Scientist: The target is an N-acetyltransferase from Nocardioidaceae, possibly just one domain: MRLPATVATERLTLDLILPDEAARMVAATPDGRDPRWHPDYPRQDDRDAASMVKGSDAGAGWGPRHVTRTFDGLVFGSIGFFGPPAPADDGVDEAEIGYGLVADARGRGVATEAVRALLAQADALGVRVRASVLPDNAASIRVLAKCGFTELRGANEDGELVMARPLRSPG

The starting binder is a nanobody: QVQLVESGGGLVQPGGRLRLSCAASGFTFSLYSMQWYRQSPGTERELVAAIWAADGSTDYGDSVKGRFTISRDNAKTTVYLEMNSLKPEDTATYYCSATRFWRTYWGRGTQVTVSS

The two are predicted to dock like this:
């Protein structure tokens, strides 16, 4: 199963992070900075997500993506899946989504818009999406609720709430 | 249950040494990159050092390069910060963190004070 290299929304462009750029994000040297990066990007979480990019084709499109403001090209977050889809206990292919934004980009519907765009891609392939979130992260719980993560699976071993978005029926 | 518990902080004179430890439990330690951050009152947390899970490589903030060393012991599920040539501007609460992709856990912090 393969996702497109670029996913566009009304305001955002979600491009796969490719190996050379991922290496620059991980290294975080001043001369390796892309001038499009927000001053607070990459955050440590974004750098660690970039470290999953291993000189392959970005995991057939399931790897991390920049969250880019389309009108001026500013990169201010990352979004993607912890890995490609794998069968869940019920045999449905499932992947876990993660994301993060620099602080001054939060609270403007950006996370919801980015998550919905990747959910549409997963829906087209019949892949169910889950997320894990600490119970005190009200902002992320609100985003997940808005995006239809209505299947509550309780807490994992790390005390995170596991929420899944049921697949839509075809037709 | 995830726990990160820092220790080894204290009061030290300029030019002195300290070794911080962070004992980790409740997650698969070897899969997580580890970091030390620090924060003084009225400022944002800043990255001091990182050690990557994938290859064990390290990064340092510019103000601590050559003076601080991060290391990890996967068998003891512990990350360390060896701090040498300490300066008054190193005074802060030091926090351990563990990161795997967009998932991050934090410790409670340990105080380091560098003063005559």
């Amino acid at each position: 199963m393969r996702l497109p290299a670029t996913v566009a929304t009304e305001r955002l462009t979600l491009d796969l992070i490719l190996p050379d750029e991922a290496a620059r994000m991980v290294a975080a040297t001043p001369d390796g900075r892309d001038p499009r990066w927000h001053p607070d990007y990459p955050r440590q979480d974004d750098r660690d997500a970039a470290s999953m990019v291993k000189g392959s084709d970005a995991g057939a499109g399931w790897g991390p993506r920049h969250v880019t403001r389309t009108f001026d090209g500013l990169v201010f977050g990352s979004i993607g899946f912890f890995g490609p889809p794998a069968p869940a206990d019920d045999g449905v292919d499932e992947a876990e989504i993660g994301y993060g934004l620099v602080a001054d980009a939060r609270g403007r519907g950006v996370a919801t818009e980015a998550v919905r765009a990747l959910l549409a891609q997963a829906d087209a392939l019949g892949v169910r999406v889950r997320a894990s979130v600490l119970p005190d992260n009200a902002a992320s719980i609100r985003v997940l609720a808005k995006c239809g993560f209505t299947e509550l699976r309780g807490a994992n071993e790390d005390g995170e709430l596991v929420m899944a978005r049921p697949l839509r029926s075809p037709g | 249950q995830v726990q990160l518990v820092e220790s080894g902080g204290g009061l030290v004179q300029p030019g002195g040494r300290l070794r911080l430890s962070c004992a980790a439990s409740g997650f698969t330690f070897s899969l997580y990159s580890m970091q030390w951050y620090r924060q003084s009152p009225g400022t944002e947390r800043e990255l001091v050092a990182a050690i990557w899970a994938a290859d064990g490589s390290t990064d340092y903030g510019d103000s601590v390069k050559g003076r601080f060393t991060i290391s990890r012991d996967n068998a003891k599920t512990t990350v360390y910060l060896e701090m040498n040539s300490l300066k008054p501007e190193d005074t802060a609460t030091y926090y351990c963190s563990a990161t795997r992709f967009w998932r991050t856990y934090w410790g409670r912090g340990t105080q380091v004070t560098v003063s005559s």

Numbering each chain sequentially, how does it sit?

Colleague: Every structure and outcome here is computed, not measured. The binder's CDR3 reaches from a target helix carrying Asp45, Asp48 and Met52 to the strands near Ser78 and Tyr99, with Arg103 pairing with the target's Glu96 and Glu160. CDR1 and CDR2 meet that same helix, where binder Asp59 forms a salt bridge with target Arg47. This design is our first reference.

Scientist: Does Phe101Tyr, in CDR3, give the target a stronger partner?

Colleague: Yes, a stronger one is predicted, and it becomes the reference. Either ring lies against the target's Ala49, Met52 and Phe82, while the backbone hydrogen-bonds to Asp48. Packing with Asp48 disappears, as does binder Arg103's packing with target Glu160. The hydroxyl shows no new bond, so the contacts don't explain the gain.

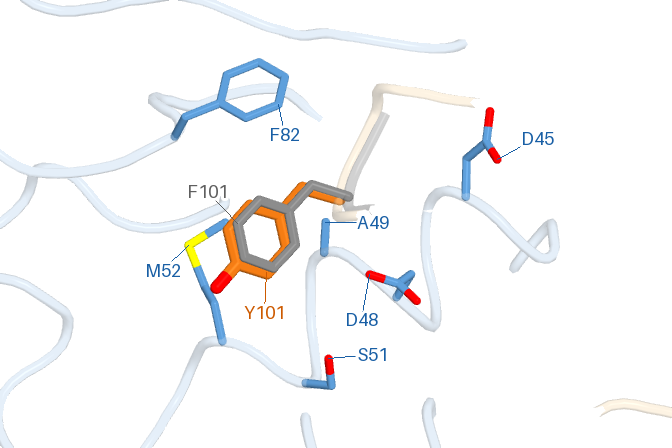
Phe101Tyr near target Asp48, Met52 and Phe82, with the old side chain gray, the new one orange and target residues blue. Here and below, any dashes link polar atoms that lie close in one sampled model; the text counts only contacts that most of the models share.

Scientist: What does Thr99Ala, also in CDR3, do to the interaction?

Colleague: It loosens it greatly in the prediction. Threonine rests against target Asp48, and with alanine the binder has no reliable placement. Threonine's branched side chain may fill space there or support the loop's shape.

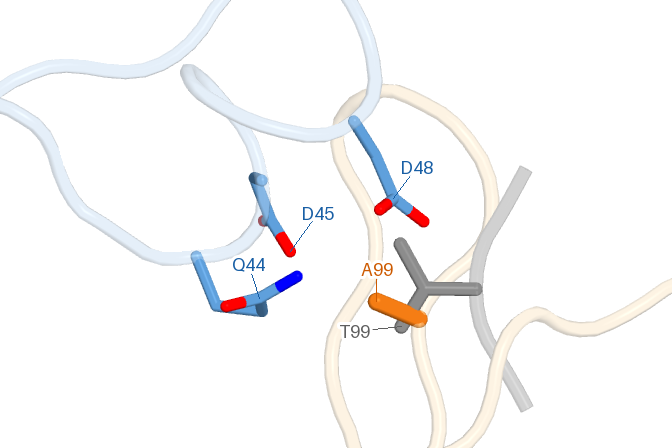
Thr99Ala with target Gln44, Asp45 and Asp48.

Scientist: Does Trp102Ile make the binder stickier?

Colleague: No, far less sticky, by prediction. This CDR3 tryptophan nestles among the target's Ala49, Met52, Pro64, Ser78 through Phe82, Gly98 and Tyr99, and hydrogen-bonds to Ser78. Isoleucine is smaller and has no side-chain donor, which may be why its binding position is uncertain.

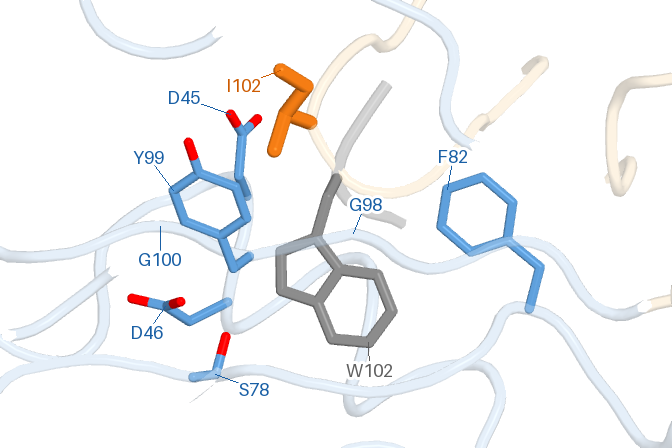
Trp102Ile with target Ser78, Phe82 and Tyr99.

Scientist: Might Trp52Phe, in CDR2, be expected to bind more poorly?

Colleague: No, better binding is expected, making this the reference. Phenylalanine keeps the target's Val26, Arg47 and Ser51 but no longer touches Asp48. Binder Ala54 now reaches Ser51, Tyr101 hydrogen-bonds to the backbone of target Phe82, and Arg103 packs against Glu160 again, though Trp102 loses target Met52 and Phe81. The smaller ring perhaps lets the loops settle more comfortably.

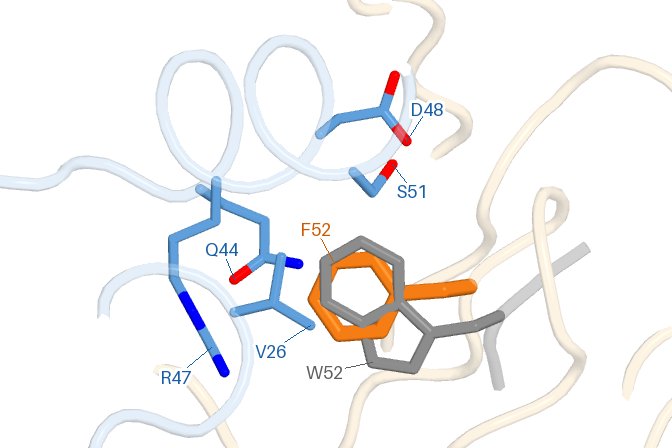
Trp52Phe with target Val26, Arg47 and Ser51.

Scientist: Gain, loss or no change from Trp102His?

Colleague: A large predicted loss, with no dependable arrangement of the complex. Histidine is aromatic and can donate a hydrogen bond, but its small, polar ring probably cannot span the pocket from target Ala49 to Tyr99 as tryptophan does.

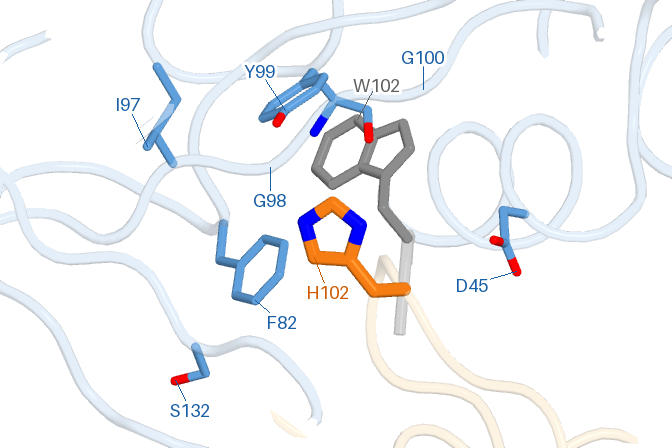
Trp102His with target Phe82, Gly98 and Tyr99.

Scientist: How does Arg100Tyr, in CDR3, affect binding strength?

Colleague: Predicted strength increases, so this candidate becomes the reference. Arginine only grazes the target's Asp48, Met52 and Phe82, whereas tyrosine sits against the latter two. A ring plausibly suits those nonpolar side chains better than a charge does. Binder Trp102 also regains target Phe81, although Tyr101's bond to Phe82 and Arg103's packing with Glu160 disappear.

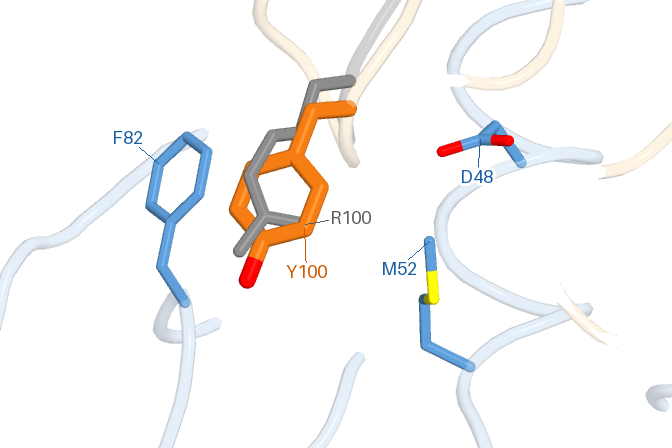
Arg100Tyr with target Asp48, Met52 and Phe82.

Scientist: Can you check whether Ser33Gln, in CDR1, makes a stronger partner?

Colleague: It makes a much weaker one in the model. Serine hydrogen-bonds to target Asp48, while glutamine bonds to Ser51 instead. The binder shifts, gaining some CDR3 contacts, but its Gln35 leaves target Gln44 and its Phe52 leaves Val26 and Arg47. The longer side chain may simply not fit.

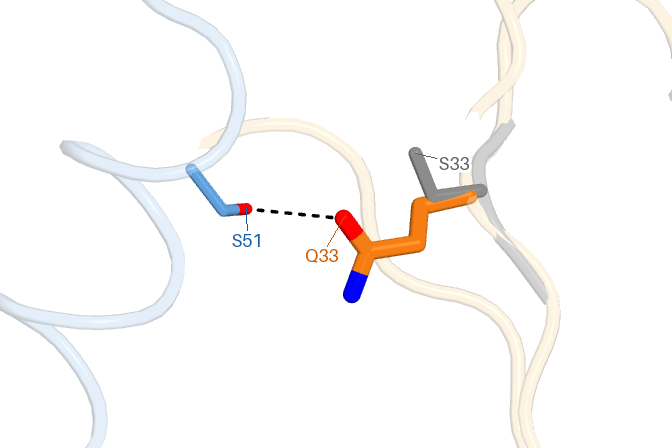
Ser33Gln with target Ser51, the old binder overlaid on the new pose.

Scientist: And what does Ser33Ile do to the interaction?

Colleague: It is predicted to loosen it sharply. Isoleucine touches the target's Ser51 and Met52 but cannot replace the hydrogen bond to Asp48. Binder Tyr101 picks up target Pro64, yet Gln35, Phe52 and Ala54 all lose contacts along the helix, again suggesting crowding.

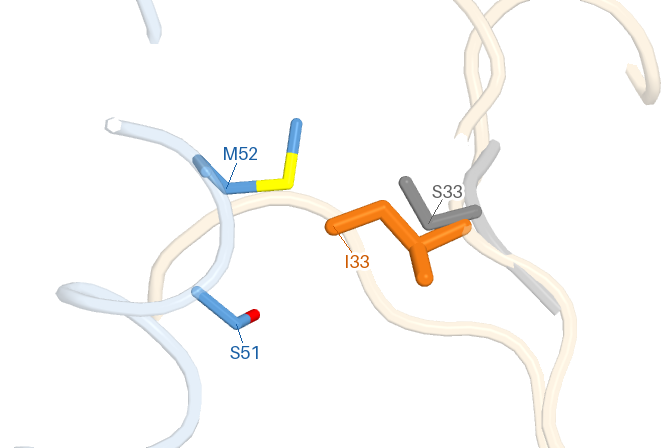
Ser33Ile with target Ser51 and Met52, the old binder overlaid on the new pose.

Scientist: Is the binder stickier with Phe52Leu?

Colleague: No, it is modelled as less sticky. Leucine keeps the target's Val26 and Arg47, but both it and binder Ala54 lose Ser51. New contacts from binder Leu47 and Asp59 to target Gln44, and from Asp59 to Ala28, don't compensate. A flat ring seems to cover this patch better.

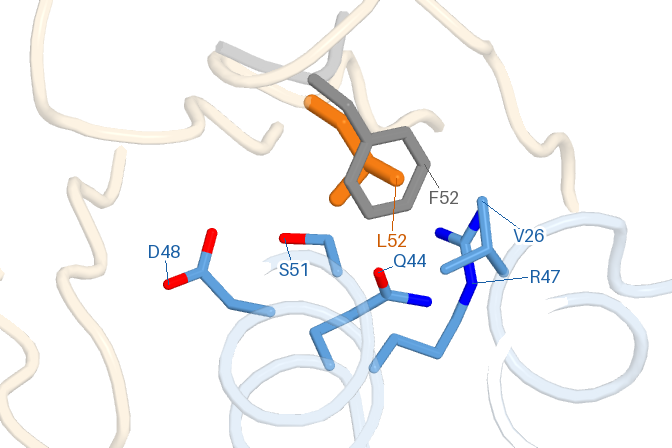
Phe52Leu with target Val26, Arg47 and Ser51.

Scientist: Should we expect Tyr101Ala to bind more poorly?

Colleague: Yes, far poorer binding is expected. Yet alanine keeps the backbone bond to target Asp48 and still touches Ala49, Met52 and Phe82, while binder Trp102 loses only target Phe81. Those contacts hardly explain so large a drop, but a methyl group presumably buries much less surface than a ring.

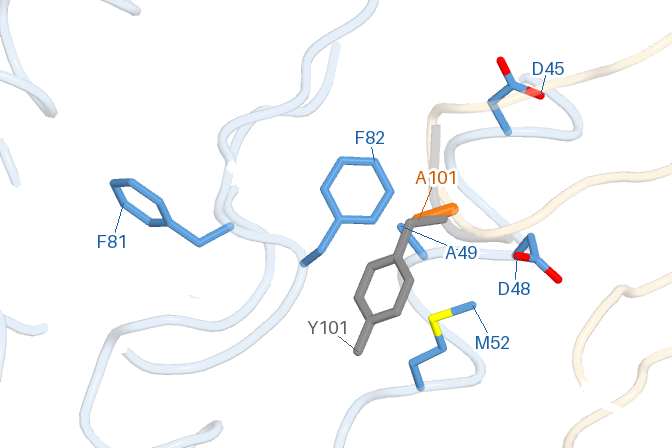
Tyr101Ala with target Asp48, Met52 and Phe82.

Scientist: Is Arg103Val a gain, a loss or neither?

Colleague: A heavy computed loss. This CDR3 arginine lies along target Phe82 and forms salt bridges with Glu96 and Glu160. Short, neutral valine cannot pair with those acids, a likely reason the model cannot place this candidate with confidence.

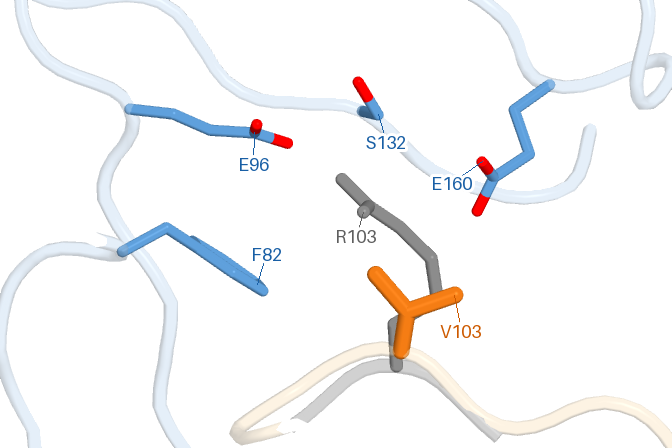
Arg103Val with target Phe82, Glu96 and Glu160, the variant overlaid on the earlier design's pose.

Scientist: What is the impact of Phe52Tyr on binding strength?

Colleague: Predicted strength falls steeply. Tyrosine keeps phenylalanine's partners, touches target Asp48 and adds hydrogen bonds to Gln44 and Arg47, while binder Ala54 loses target Ser51. The contacts alone don't account for it. Perhaps the hydroxyl crowds the site, or burying it costs more than its bonds return.

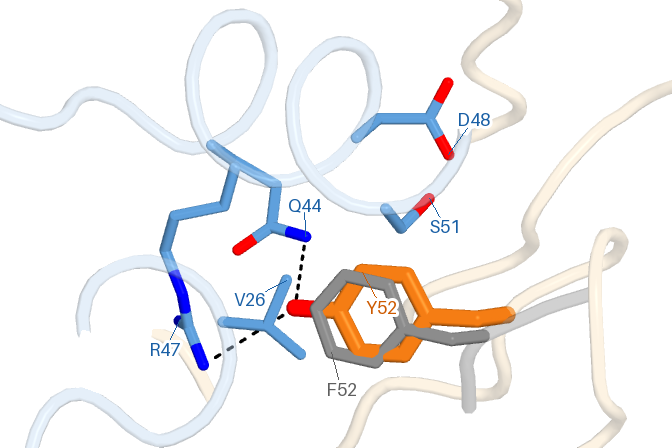
Phe52Tyr with target Gln44, Arg47 and Asp48.

Scientist: Would Tyr100Glu give the target a stronger partner?

Colleague: No, a far weaker one is predicted, and its position on the target is unresolved. The mutation removes the ring from the target's Met52 and Phe82. It would also put a negative charge near Asp48, which could repel it.

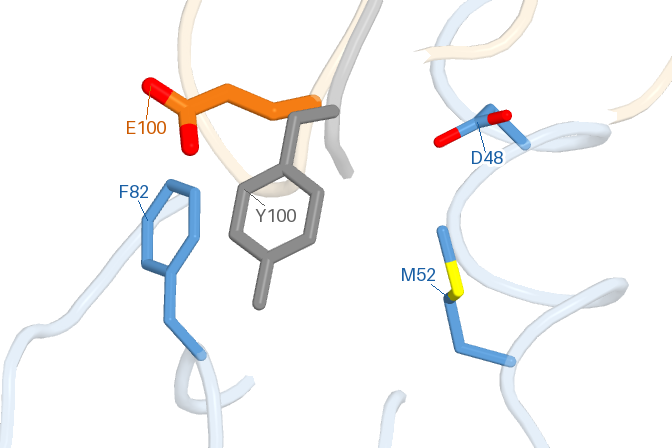
Tyr100Glu with target Asp48, Met52 and Phe82, the variant overlaid on the earlier design's pose.

Scientist: Tell me what Ser33Lys does to the interaction.

Colleague: The modelled interaction loosens greatly, even though lysine turns serine's hydrogen bond with target Asp48 into a salt bridge. The binder moves, finding scattered new contacts while its Gln35, Phe52 and Ala54 lose the target's Gln44, Arg47 and Ser51, respectively. As with glutamine and isoleucine, size is the likely problem.

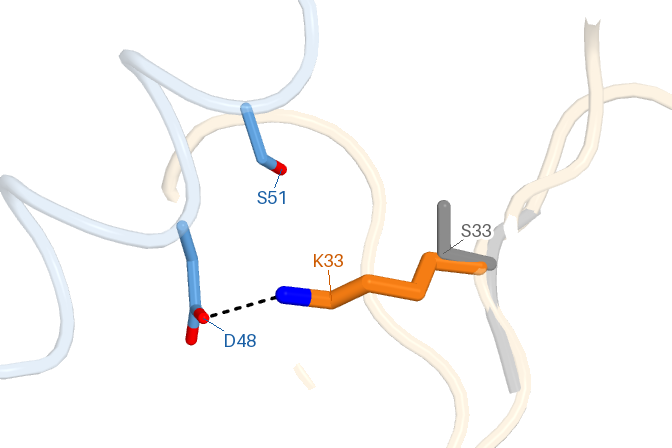
Ser33Lys with target Asp48 and Ser51, the old binder overlaid on the new pose.

Scientist: Does Trp102Leu make it stickier?

Colleague: No, it is predicted to be much less sticky, with no trustworthy binding position. Leucine lacks both tryptophan's broad face and its donor for target Ser78. Taken with isoleucine and histidine, this suggests the pocket needs more than greasiness or a small ring.

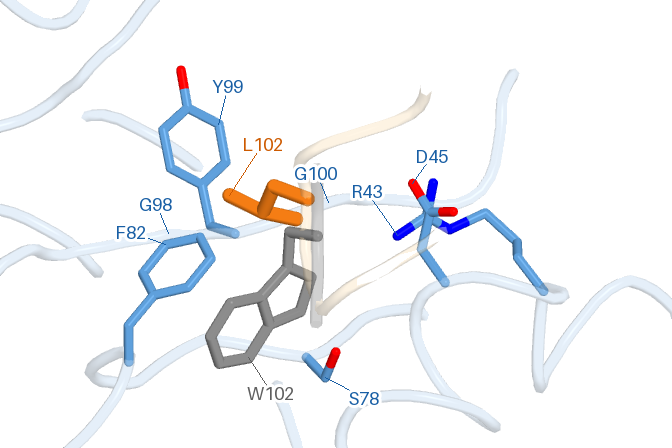
Trp102Leu with target Ser78, Phe82 and Tyr99.

Scientist: Might Phe52Arg bind more poorly?

Colleague: Yes, much more poorly, according to the prediction. Arginine still touches target Val26 but loses the packing with Ser51 and Arg47. It also brings its positive charge close to that of Arg47, so repulsion probably contributes.

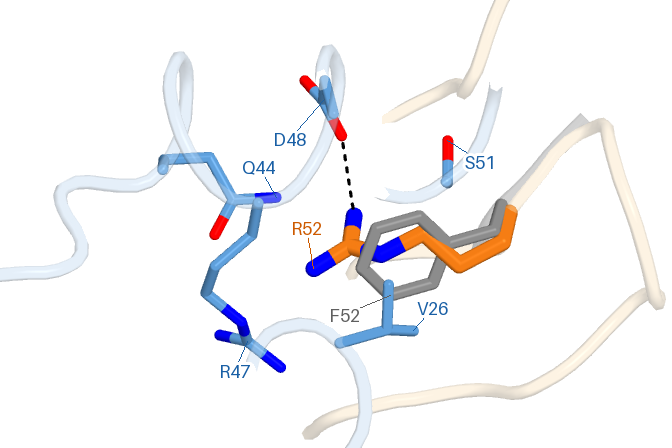
Phe52Arg with target Val26, Arg47 and Ser51.

Scientist: Which design comes out best overall?

Colleague: The one carrying Phe101Tyr, Trp52Phe and Arg100Tyr. It has a confidently modelled interface and is predicted to bind far better than the start: QVQLVESGGGLVQPGGRLRLSCAASGFTFSLYSMQWYRQSPGTERELVAAIFAADGSTDYGDSVKGRFTISRDNAKTTVYLEMNSLKPEDTATYYCSATYYWRTYWGRGTQVTVSS

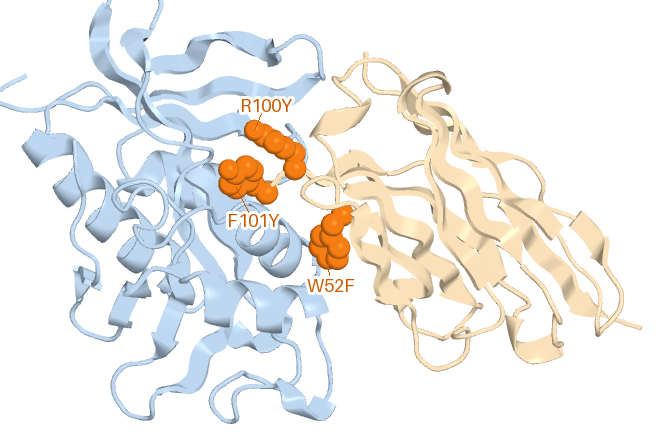
The final complex, with the target pale blue, the binder pale orange and the side chains that differ from the start as orange spheres.

Scientist: So what does this target want from a binder?

Colleague: The predictions favor an aromatic CDR3 with a positive charge beside it. That means Trp102 in the pocket by the target's Ser78 and Tyr99, tyrosines at 100 and 101 against its Met52 and Phe82, and Arg103 for its Glu96 and Glu160. Around target Asp48, they favor keeping the binder's Thr99 and the small, hydrogen-bonding Ser33. At binder position 52, phenylalanine does best against the target's Val26, Arg47 and Ser51.

They disfavor shrinking the side chains at 99 or 101 through 103, enlarging 33, or putting an acid at 100. At 52, they count against leucine and, more strongly, tyrosine or arginine. Here an added hydrogen bond or salt bridge seems worth little if it disturbs the surrounding fit.